Q: The target is the DUF504 domain-containing protein from Thermoprotei.

Target sequence: MRKGEIWNLINRIIWSDDKQSYFVIIVDRLEQSRERLISGNEIRKVHSNGLIELIDGGLIPIHRVIEIRYKDKILFTRKKSL

Starting antibody Fv, numbered sequentially along each chain: VH: EVQLQQSGPELVQPGASVKISCKTSGYTFTNYSIHWVKQSHGKSLEWIGGIKPSDGETSYKQSFKDKATLTVDKSSSTAYMELNSLTSEDSAVYYCATFPGKYWGQGTLVTVSA VL: DILLTQSPAILSVSPGERVSFSCRASQSVLYDIHWFQQRINGSPRLLIEYADLLHSGIPSRFSGSGSGTDFTLTINSVESEDIADYYCQQFWSNSATFGSGTKLEIK

Folding the sequences together gives this model.
Amino acid sequence: MRKGEIWNLINRIIWSDDKQSYFVIIVDRLEQSRERLISGNEIRKVHSNGLIELIDGGLIPIHRVIEIRYKDKILFTRKKSL
Amino acid sequence: EVQLQQSGPELVQPGASVKISCKTSGYTFTNYSIHWVKQSHGKSLEWIGGIKPSDGETSYKQSFKDKATLTVDKSSSTAYMELNSLTSEDSAVYYCATFPGKYWGQGTLVTVSA
Amino acid sequence: DILLTQSPAILSVSPGERVSFSCRASQSVLYDIHWFQQRINGSPRLLIEYADLLHSGIPSRFSGSGSGTDFTLTINSVESEDIADYYCQQFWSNSATFGSGTKLEIK
Repeated sequence: MRKGEIWNLINRIIWSDDKQSYFVIIVDRLEQSRERLISGNEIRKVHSNGLIELIDGGLIPIHRVIEIRYKDKILFTRKKSL
Repeated sequence: EVQLQQSGPELVQPGASVKISCKTSGYTFTNYSIHWVKQSHGKSLEWIGGIKPSDGETSYKQSFKDKATLTVDKSSSTAYMELNSLTSEDSAVYYCATFPGKYWGQGTLVTVSA
Repeated sequence: DILLTQSPAILSVSPGERVSFSCRASQSVLYDIHWFQQRINGSPRLLIEYADLLHSGIPSRFSGSGSGTDFTLTINSVESEDIADYYCQQFWSNSATFGSGTKLEIK
């Protein structure tokens, strides 16, 4: 199950000294499969119920995460390469 | 420029407690967690724990949960580690660092002697 | 806890030689291995992040590789300033550990 990998990486961002170099890509279902890019600086914490809390108070279910990057390195992805 | 400035060396007796400070500057204190690392003479680095200054959340290595207490003072941008019930096994250099390790303090020598 | 095993304990090489440091994790940490240099009387210095990303300001003779459980730090052409202890570190499950370290000596 890849939920544990996403959990570990989000917590890694939260505790990191280089949050601005992380990017989390989610699917925004309200905007018809649009991808939304979240900087690591926007993440406040991840809750035990599987919600990512942003600095502005927004809540994002962890299952919406499709990719996590550190700089140019892909640490996690559900995307298929062409 | 980011700096982590630690308090000076401590010479203490067994059974006493010591509180080490780590004053930060050059960044917004609540943006990065502060972690503490032990290094006994001639030995490896050992992670003790970390604290998020924004909300005070802590994480400890299991073996240090009863030995170390991590706190912060936001008004002075300073992190603290208190070590209790000191024994000779606690003699070491202790570092504060941002994590995973971009910035480190200069280290604080703690010597526990009879 | 995740155990990191570094081998060998001591590497002794001549200037200009290629040297490799080994770090093995007791369970998969994906890419979550970071490498540090510590010179005598100095604080640790970050070299490599996430197994293979060279940290800003670190000489290009340093490189890293690996994923999962087996990781390697390489110095392509050793220089005298590289005399130091080298540590690997992981923080995979919000519980950091360091390897036991490898001491680099220059003949």

A: Every structure and outcome here is computed, and none rests on a binding measurement.

Q: What does heavy-chain Tyr32Gly do?

A: Predicted affinity is higher, so this mutant becomes the reference, the best design so far and the base for further substitutions. The CDR-H1 tyrosine lay against target Asp17, whereas glycine only grazes the surface. Heavy-chain Asn31 loses its backbone hydrogen bond to target Lys19, but heavy-chain Ser33 gains a backbone-to-backbone bond with target Trp15. Removing the ring may let the loop settle closer.

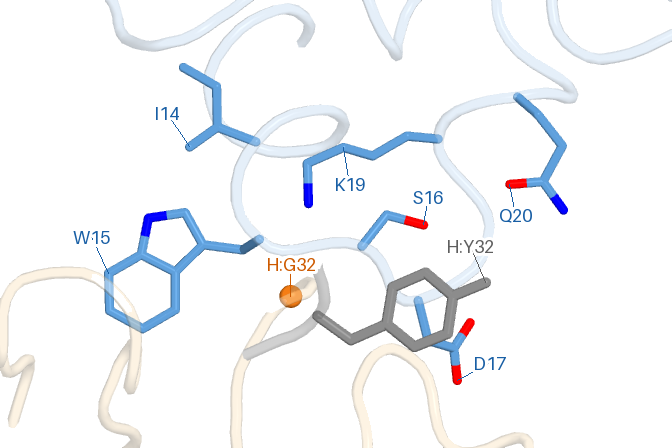
Heavy-chain Tyr32Gly, with the old side chain gray, the new residue orange, and target Ile14, Trp15, Ser16, Asp17 and Lys19 blue. Throughout, dashed lines are the polar contacts of just the one model drawn; the text goes by what most predictions agree on, which may be fewer bonds.

Q: And light-chain Asp52Ser?

A: It scores about level with the reference. In CDR-L2, a salt bridge to target Lys73 becomes a hydrogen bond, suggesting that a neutral polar partner suffices.

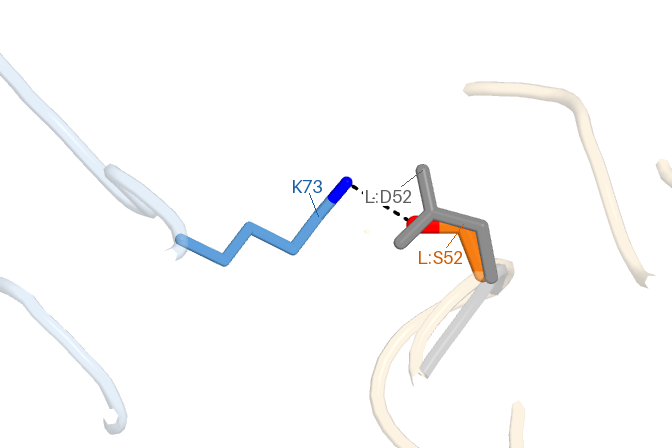
Light-chain Asp52Ser beside target Lys73.

Q: What about heavy-chain Lys102Ser?

A: Predicted affinity hardly moves. The CDR-H3 lysine only brushes target Asp17 and Asp18. Serine adds hydrogen bonds to Asp17, perhaps just repaying the cost of displacing water.

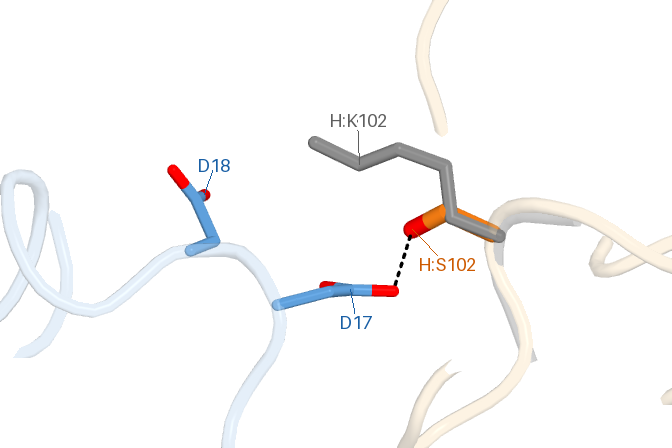
Heavy-chain Lys102Ser with target Asp17 and Asp18.

Q: How does light-chain Phe91Tyr fare?

A: It roughly ties the reference. The CDR-L3 phenylalanine rests against target Arg12 and Trp15. Tyrosine keeps Arg12 and adds a backbone hydrogen bond to it but leaves Trp15, apparently an even trade.

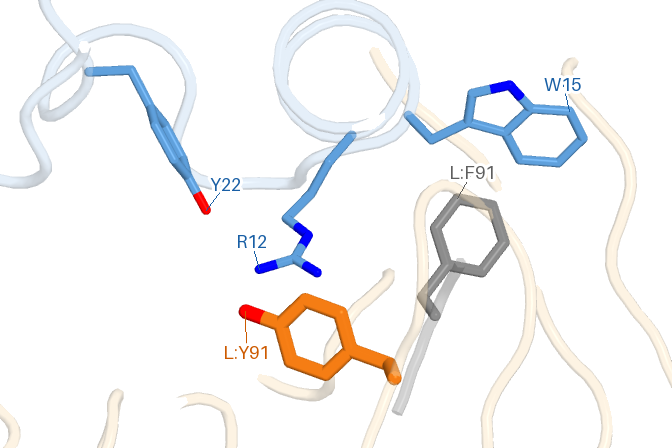
Light-chain Phe91Tyr with target Arg12, Trp15 and Tyr22.

Q: Suppose heavy-chain Phe99Ser and Lys102His join light-chain Leu30Lys and Asp52Tyr?

A: That mutant scores far below the reference, and its pose shifts. In CDR-H3, Ser99 keeps the backbone bond to target Asp17 but loses the ring's packing against target Arg12 and Trp15. Light-chain Tyr52 gives up the salt bridge to target Lys73. New links from heavy-chain His102 to target Asp17 and light-chain Lys30 to target Glu5 do not compensate. The lost packing is a plausible cause, though no substitution is isolated.

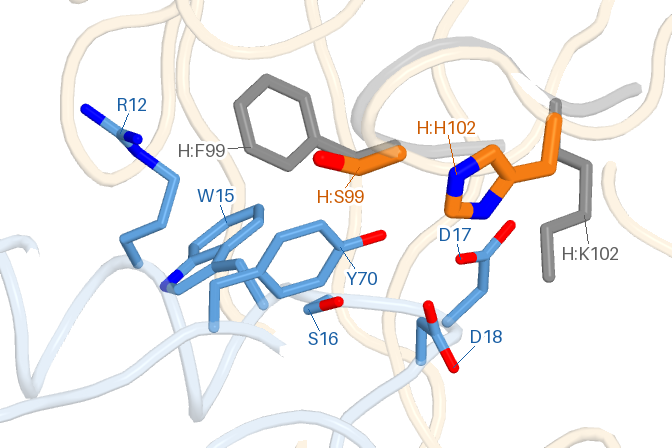
Heavy-chain Phe99Ser and Lys102His with target Arg12, Trp15, Asp17 and Asp18.

Q: What of heavy-chain Asn31Lys and Gly32Asn with light-chain Ser93Ala and Asn94Gly?

A: Predicted affinity is essentially unchanged. Heavy-chain Lys31 bonds through its backbone to target Lys19, and neighbouring Asn32 meets target Asp17, but heavy-chain Ser33 loses its backbone pairing. In CDR-L3, Ala93 hydrogen-bonds to target Asn11 instead of Asn8, while Gly94 largely withdraws from Asn11. Gains and losses may cancel.

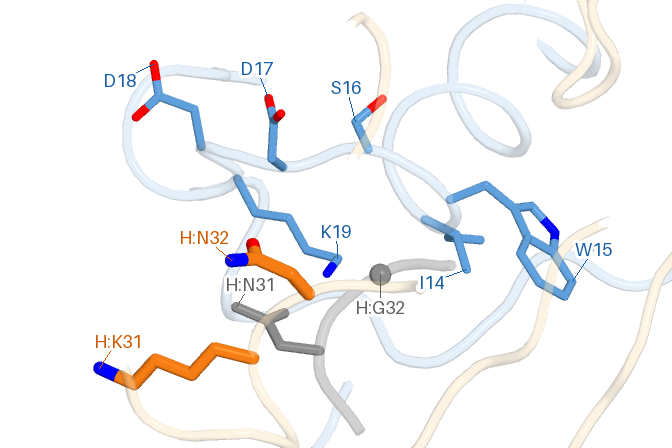
Heavy-chain Gly32Asn and Asn31Lys with target Trp15, Asp17 and Lys19.

Q: And heavy-chain Phe99Tyr and Lys102Arg with light-chain Leu53Ile and Asn94Leu?

A: The mutant scores alongside the reference. Heavy-chain Tyr99 retains target Trp15 but loses Arg12. Heavy-chain Arg102 forms salt bridges with target Asp17 and Asp18, possibly offset by repulsion from target Lys71. Light-chain Ile53 preserves leucine's contacts, and light-chain Leu94 touches target Trp15 instead of Asn11.

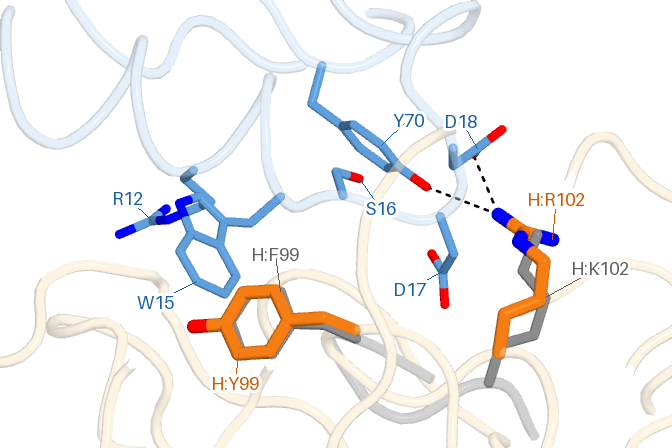
Heavy-chain Phe99Tyr and Lys102Arg with target Arg12, Trp15, Asp17 and Asp18.

Q: What happens with light-chain Leu53Glu?

A: Predicted affinity is lower. The CDR-L2 leucine lies against target Tyr70 and Lys73, while glutamate keeps only Tyr70 and forms no salt bridge. Light-chain packing against target Leu75, Arg12 and Trp15 also thins. This spot seems to prefer a nonpolar partner for the tyrosine ring and the lysine's hydrocarbon stem.

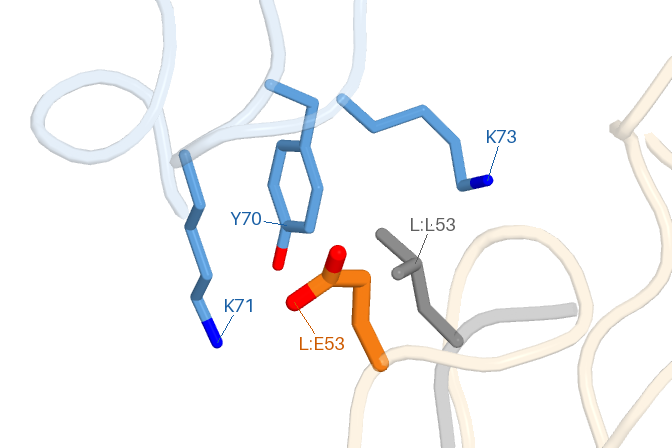
Light-chain Leu53Glu with target Tyr70, Lys71 and Lys73.

Q: How about light-chain Asn94Leu alone?

A: It makes no clear difference to predicted affinity. This CDR-L3 position again swaps target Asn11 for Trp15, but light-chain Phe91 loses that tryptophan, so packing appears merely redistributed.

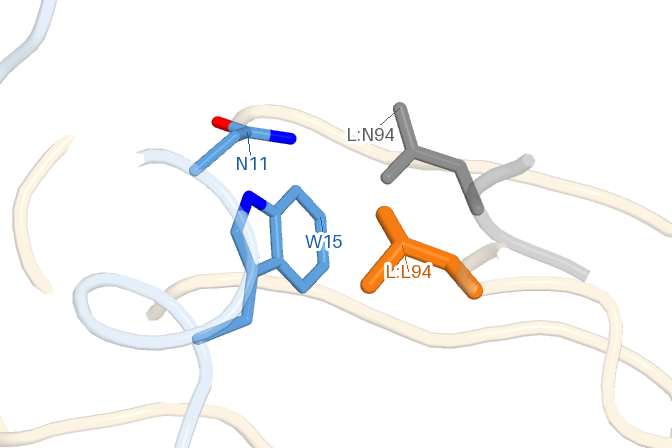
Light-chain Asn94Leu with target Asn11 and Trp15, the old binder overlaid on the new pose.

Q: And heavy-chain Pro100Leu?

A: It scores much like the reference. The CDR-H3 proline only skims the target, and leucine finds no lasting contact. Heavy-chain Thr98 and Phe99 lose hydrogen bonds to target Asp17, while heavy-chain Lys102 gains a salt bridge to it.

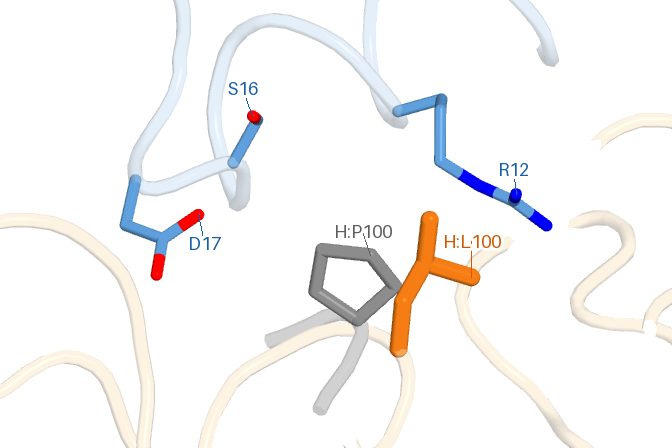
Heavy-chain Pro100Leu with target Arg12, Ser16 and Asp17.

Q: What does light-chain Tyr50Asn do?

A: Predicted affinity stays about the same. The CDR-L2 tyrosine touches target Arg12, Tyr22, Tyr70, Lys73 and Leu75, hydrogen-bonding to Arg12 and Tyr22, and asparagine keeps only Lys73. CDR-H3 gains backbone bonds to target Asp17, but the contacts do not really explain this tolerance.

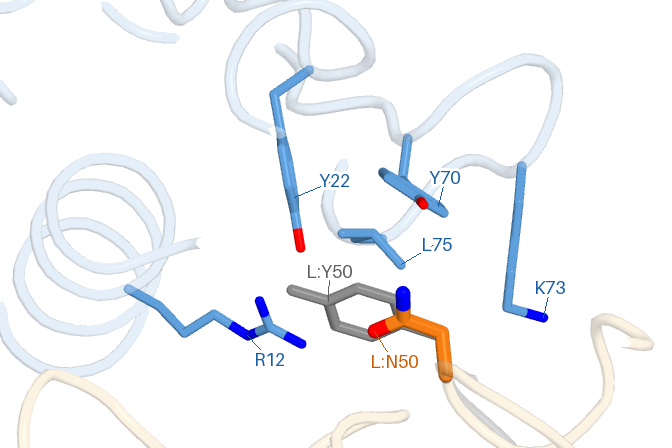
Light-chain Tyr50Asn with target Arg12, Tyr22, Tyr70, Lys73 and Leu75.

Q: What about heavy-chain Asn31Lys and Gly32Tyr with light-chain Tyr31Lys and Asp32Glu?

A: Predicted affinity is much lower. With the CDR-H1 tyrosine back against target Asp17, heavy-chain Ser33 loses its backbone pairing, and heavy-chain Phe99 leaves target Arg12 and Trp15. In CDR-L1, Lys31 loses target Leu75 and puts positive charge beside target Lys73, while the longer Glu32 drops the salt bridge to target Arg12. Several of these changes could contribute.

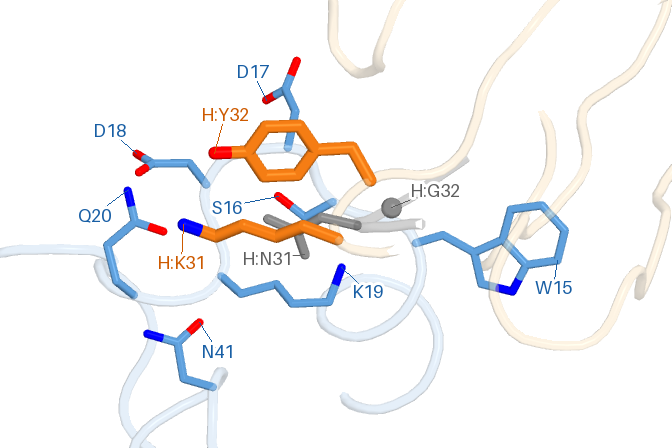
Heavy-chain Gly32Tyr and Asn31Lys with target Trp15, Asp17, Lys19 and Gln20.

Q: And heavy-chain Gly32Ile by itself?

A: It scores below the reference. Unlike glycine, isoleucine presses against target Asp17, and the same heavy-chain Ser33 and Phe99 contacts disappear, despite new backbone bonds elsewhere. Bulk here probably hinders close seating around target Trp15, although asparagine is tolerated in combination.

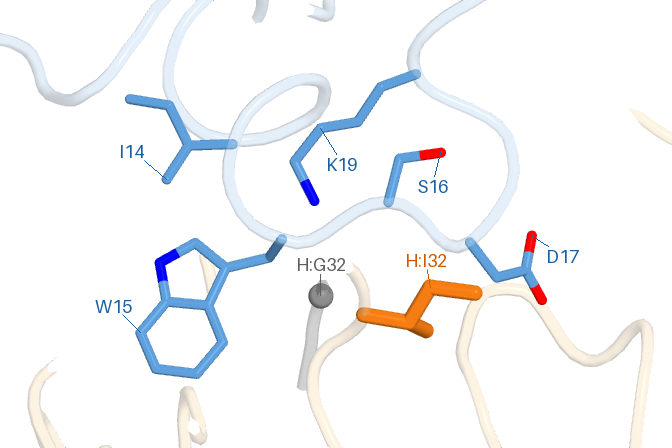
Heavy-chain Gly32Ile with target Ile14, Trp15, Asp17 and Lys19.

Q: How do heavy-chain Glu57Val and Thr58Ile fare with light-chain Leu30Tyr and Asp32Gln?

A: Together they roughly match the reference. In CDR-H2, Val57 still meets target Trp15, and Ile58 has no stable contact. Light-chain Tyr30 keeps target Glu5, while light-chain Gln32 exchanges the salt bridge to target Arg12 for a hydrogen bond to target Asn8. That bridge looks dispensable in this setting.

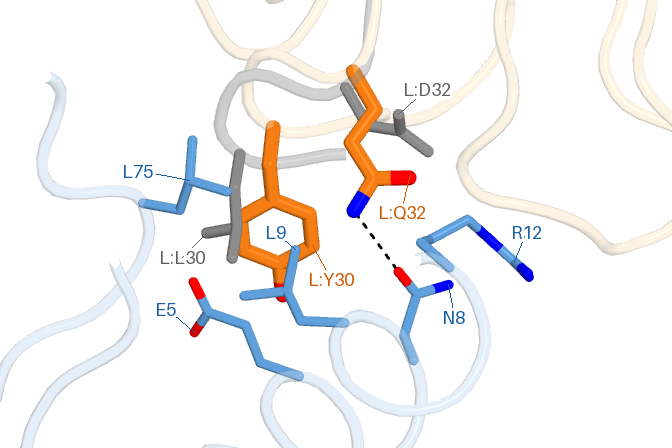
Light-chain Asp32Gln and Leu30Tyr with target Glu5, Asn8 and Arg12.

Q: What of heavy-chain Gly32Glu and Ser59Asp with light-chain Leu30Phe and Asp52Gly?

A: This mutant falls far below the reference. Heavy-chain Glu32 gains a salt bridge to target Lys19 but sits against acidic target Asp17, and heavy-chain Ser33 again loses its backbone pairing. Heavy-chain Asp59 brings charge against target Trp15. Light-chain Gly52 abandons target Lys73, while light-chain Phe30 keeps target Glu5. Crowding in CDR-H1 would fit the earlier results, but its share is uncertain.

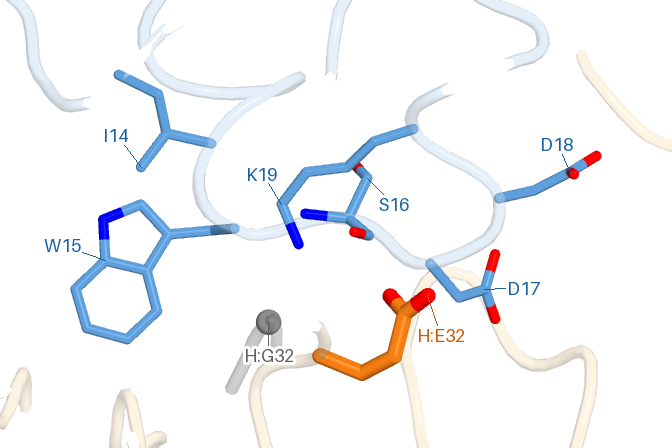
Heavy-chain Gly32Glu with target Trp15, Asp17, Asp18 and Lys19.

Q: And heavy-chain Asn31Lys and Phe99Leu with light-chain Leu53Ile and Ser93Gly?

A: Predicted affinity is higher, making this the new reference. Where asparagine made only glancing contact, heavy-chain Lys31 hydrogen-bonds to target Asp17, Lys19 and Gln20. Heavy-chain Leu99 preserves phenylalanine's contacts and adds target Ser16. Light-chain Ile53 still covers target Tyr70 and Lys73, and light-chain Gly93 keeps only the backbone bond to target Asn8. No single substitution can take the credit. Heavy-chain Lys31 makes fewer contacts in the earlier mutants, so it may benefit from having glycine next to it.

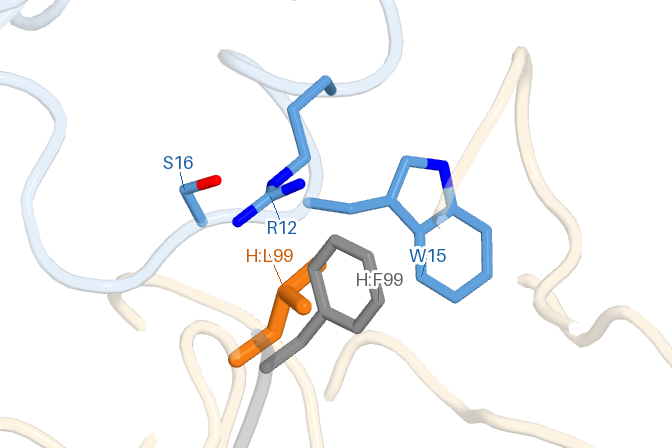
Heavy-chain Phe99Leu with target Arg12, Trp15 and Ser16.

Q: Which design is best overall?

A: That last mutant, whose predicted affinity is far higher than the starting antibody's. It carries heavy-chain Asn31Lys, Tyr32Gly and Phe99Leu with light-chain Leu53Ile and Ser93Gly, and its interface is modelled with confidence.

Final sequence: VH: EVQLQQSGPELVQPGASVKISCKTSGYTFTKGSIHWVKQSHGKSLEWIGGIKPSDGETSYKQSFKDKATLTVDKSSSTAYMELNSLTSEDSAVYYCATLPGKYWGQGTLVTVSA VL: DILLTQSPAILSVSPGERVSFSCRASQSVLYDIHWFQQRINGSPRLLIEYADILHSGIPSRFSGSGSGTDFTLTINSVESEDIADYYCQQFWGNSATFGSGTKLEIK

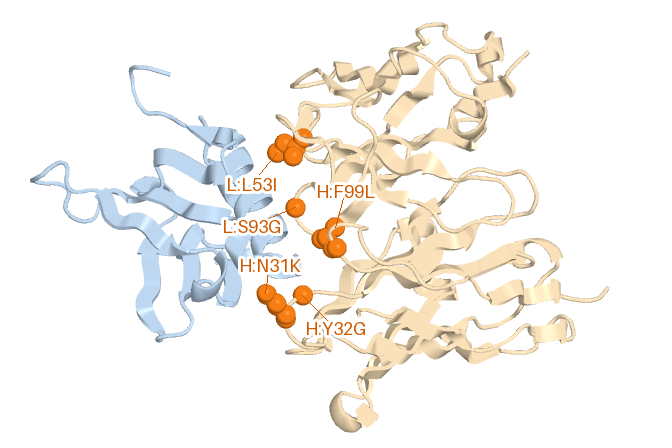
The final complex, with the target pale blue, the binder pale orange and side chains that differ from the start as orange spheres.

Q: So what does this target want from a binder?

A: The predictions favor a close fit around target Arg12, Trp15 and Asp17. On the heavy chain, that means glycine at 32, the only substitution to help on its own, and a sizeable hydrophobic residue such as leucine at 99. Heavy-chain Ser33, His35, Lys52, Glu57 and Ser59 surround the tryptophan, while Lys31 supplies polar contacts nearby.

On the light chain, they favor leucine or isoleucine at 53 against target Tyr70 and Lys73. The best design also keeps light-chain aromatics at 31, 50, 91 and 92, though 50 tolerates asparagine, and polar partners for target Arg12 and Lys73 at light-chain 32 and 52.

The predictions argue against bulk at heavy-chain 32 and glutamate at light-chain 53. Less certainly, since the evidence comes from combinations, they disfavor serine at heavy-chain 99, lysine at light-chain 31 and losing the polar contact at light-chain 52. Extra hydrogen bonds or salt bridges do not reliably raise predicted affinity.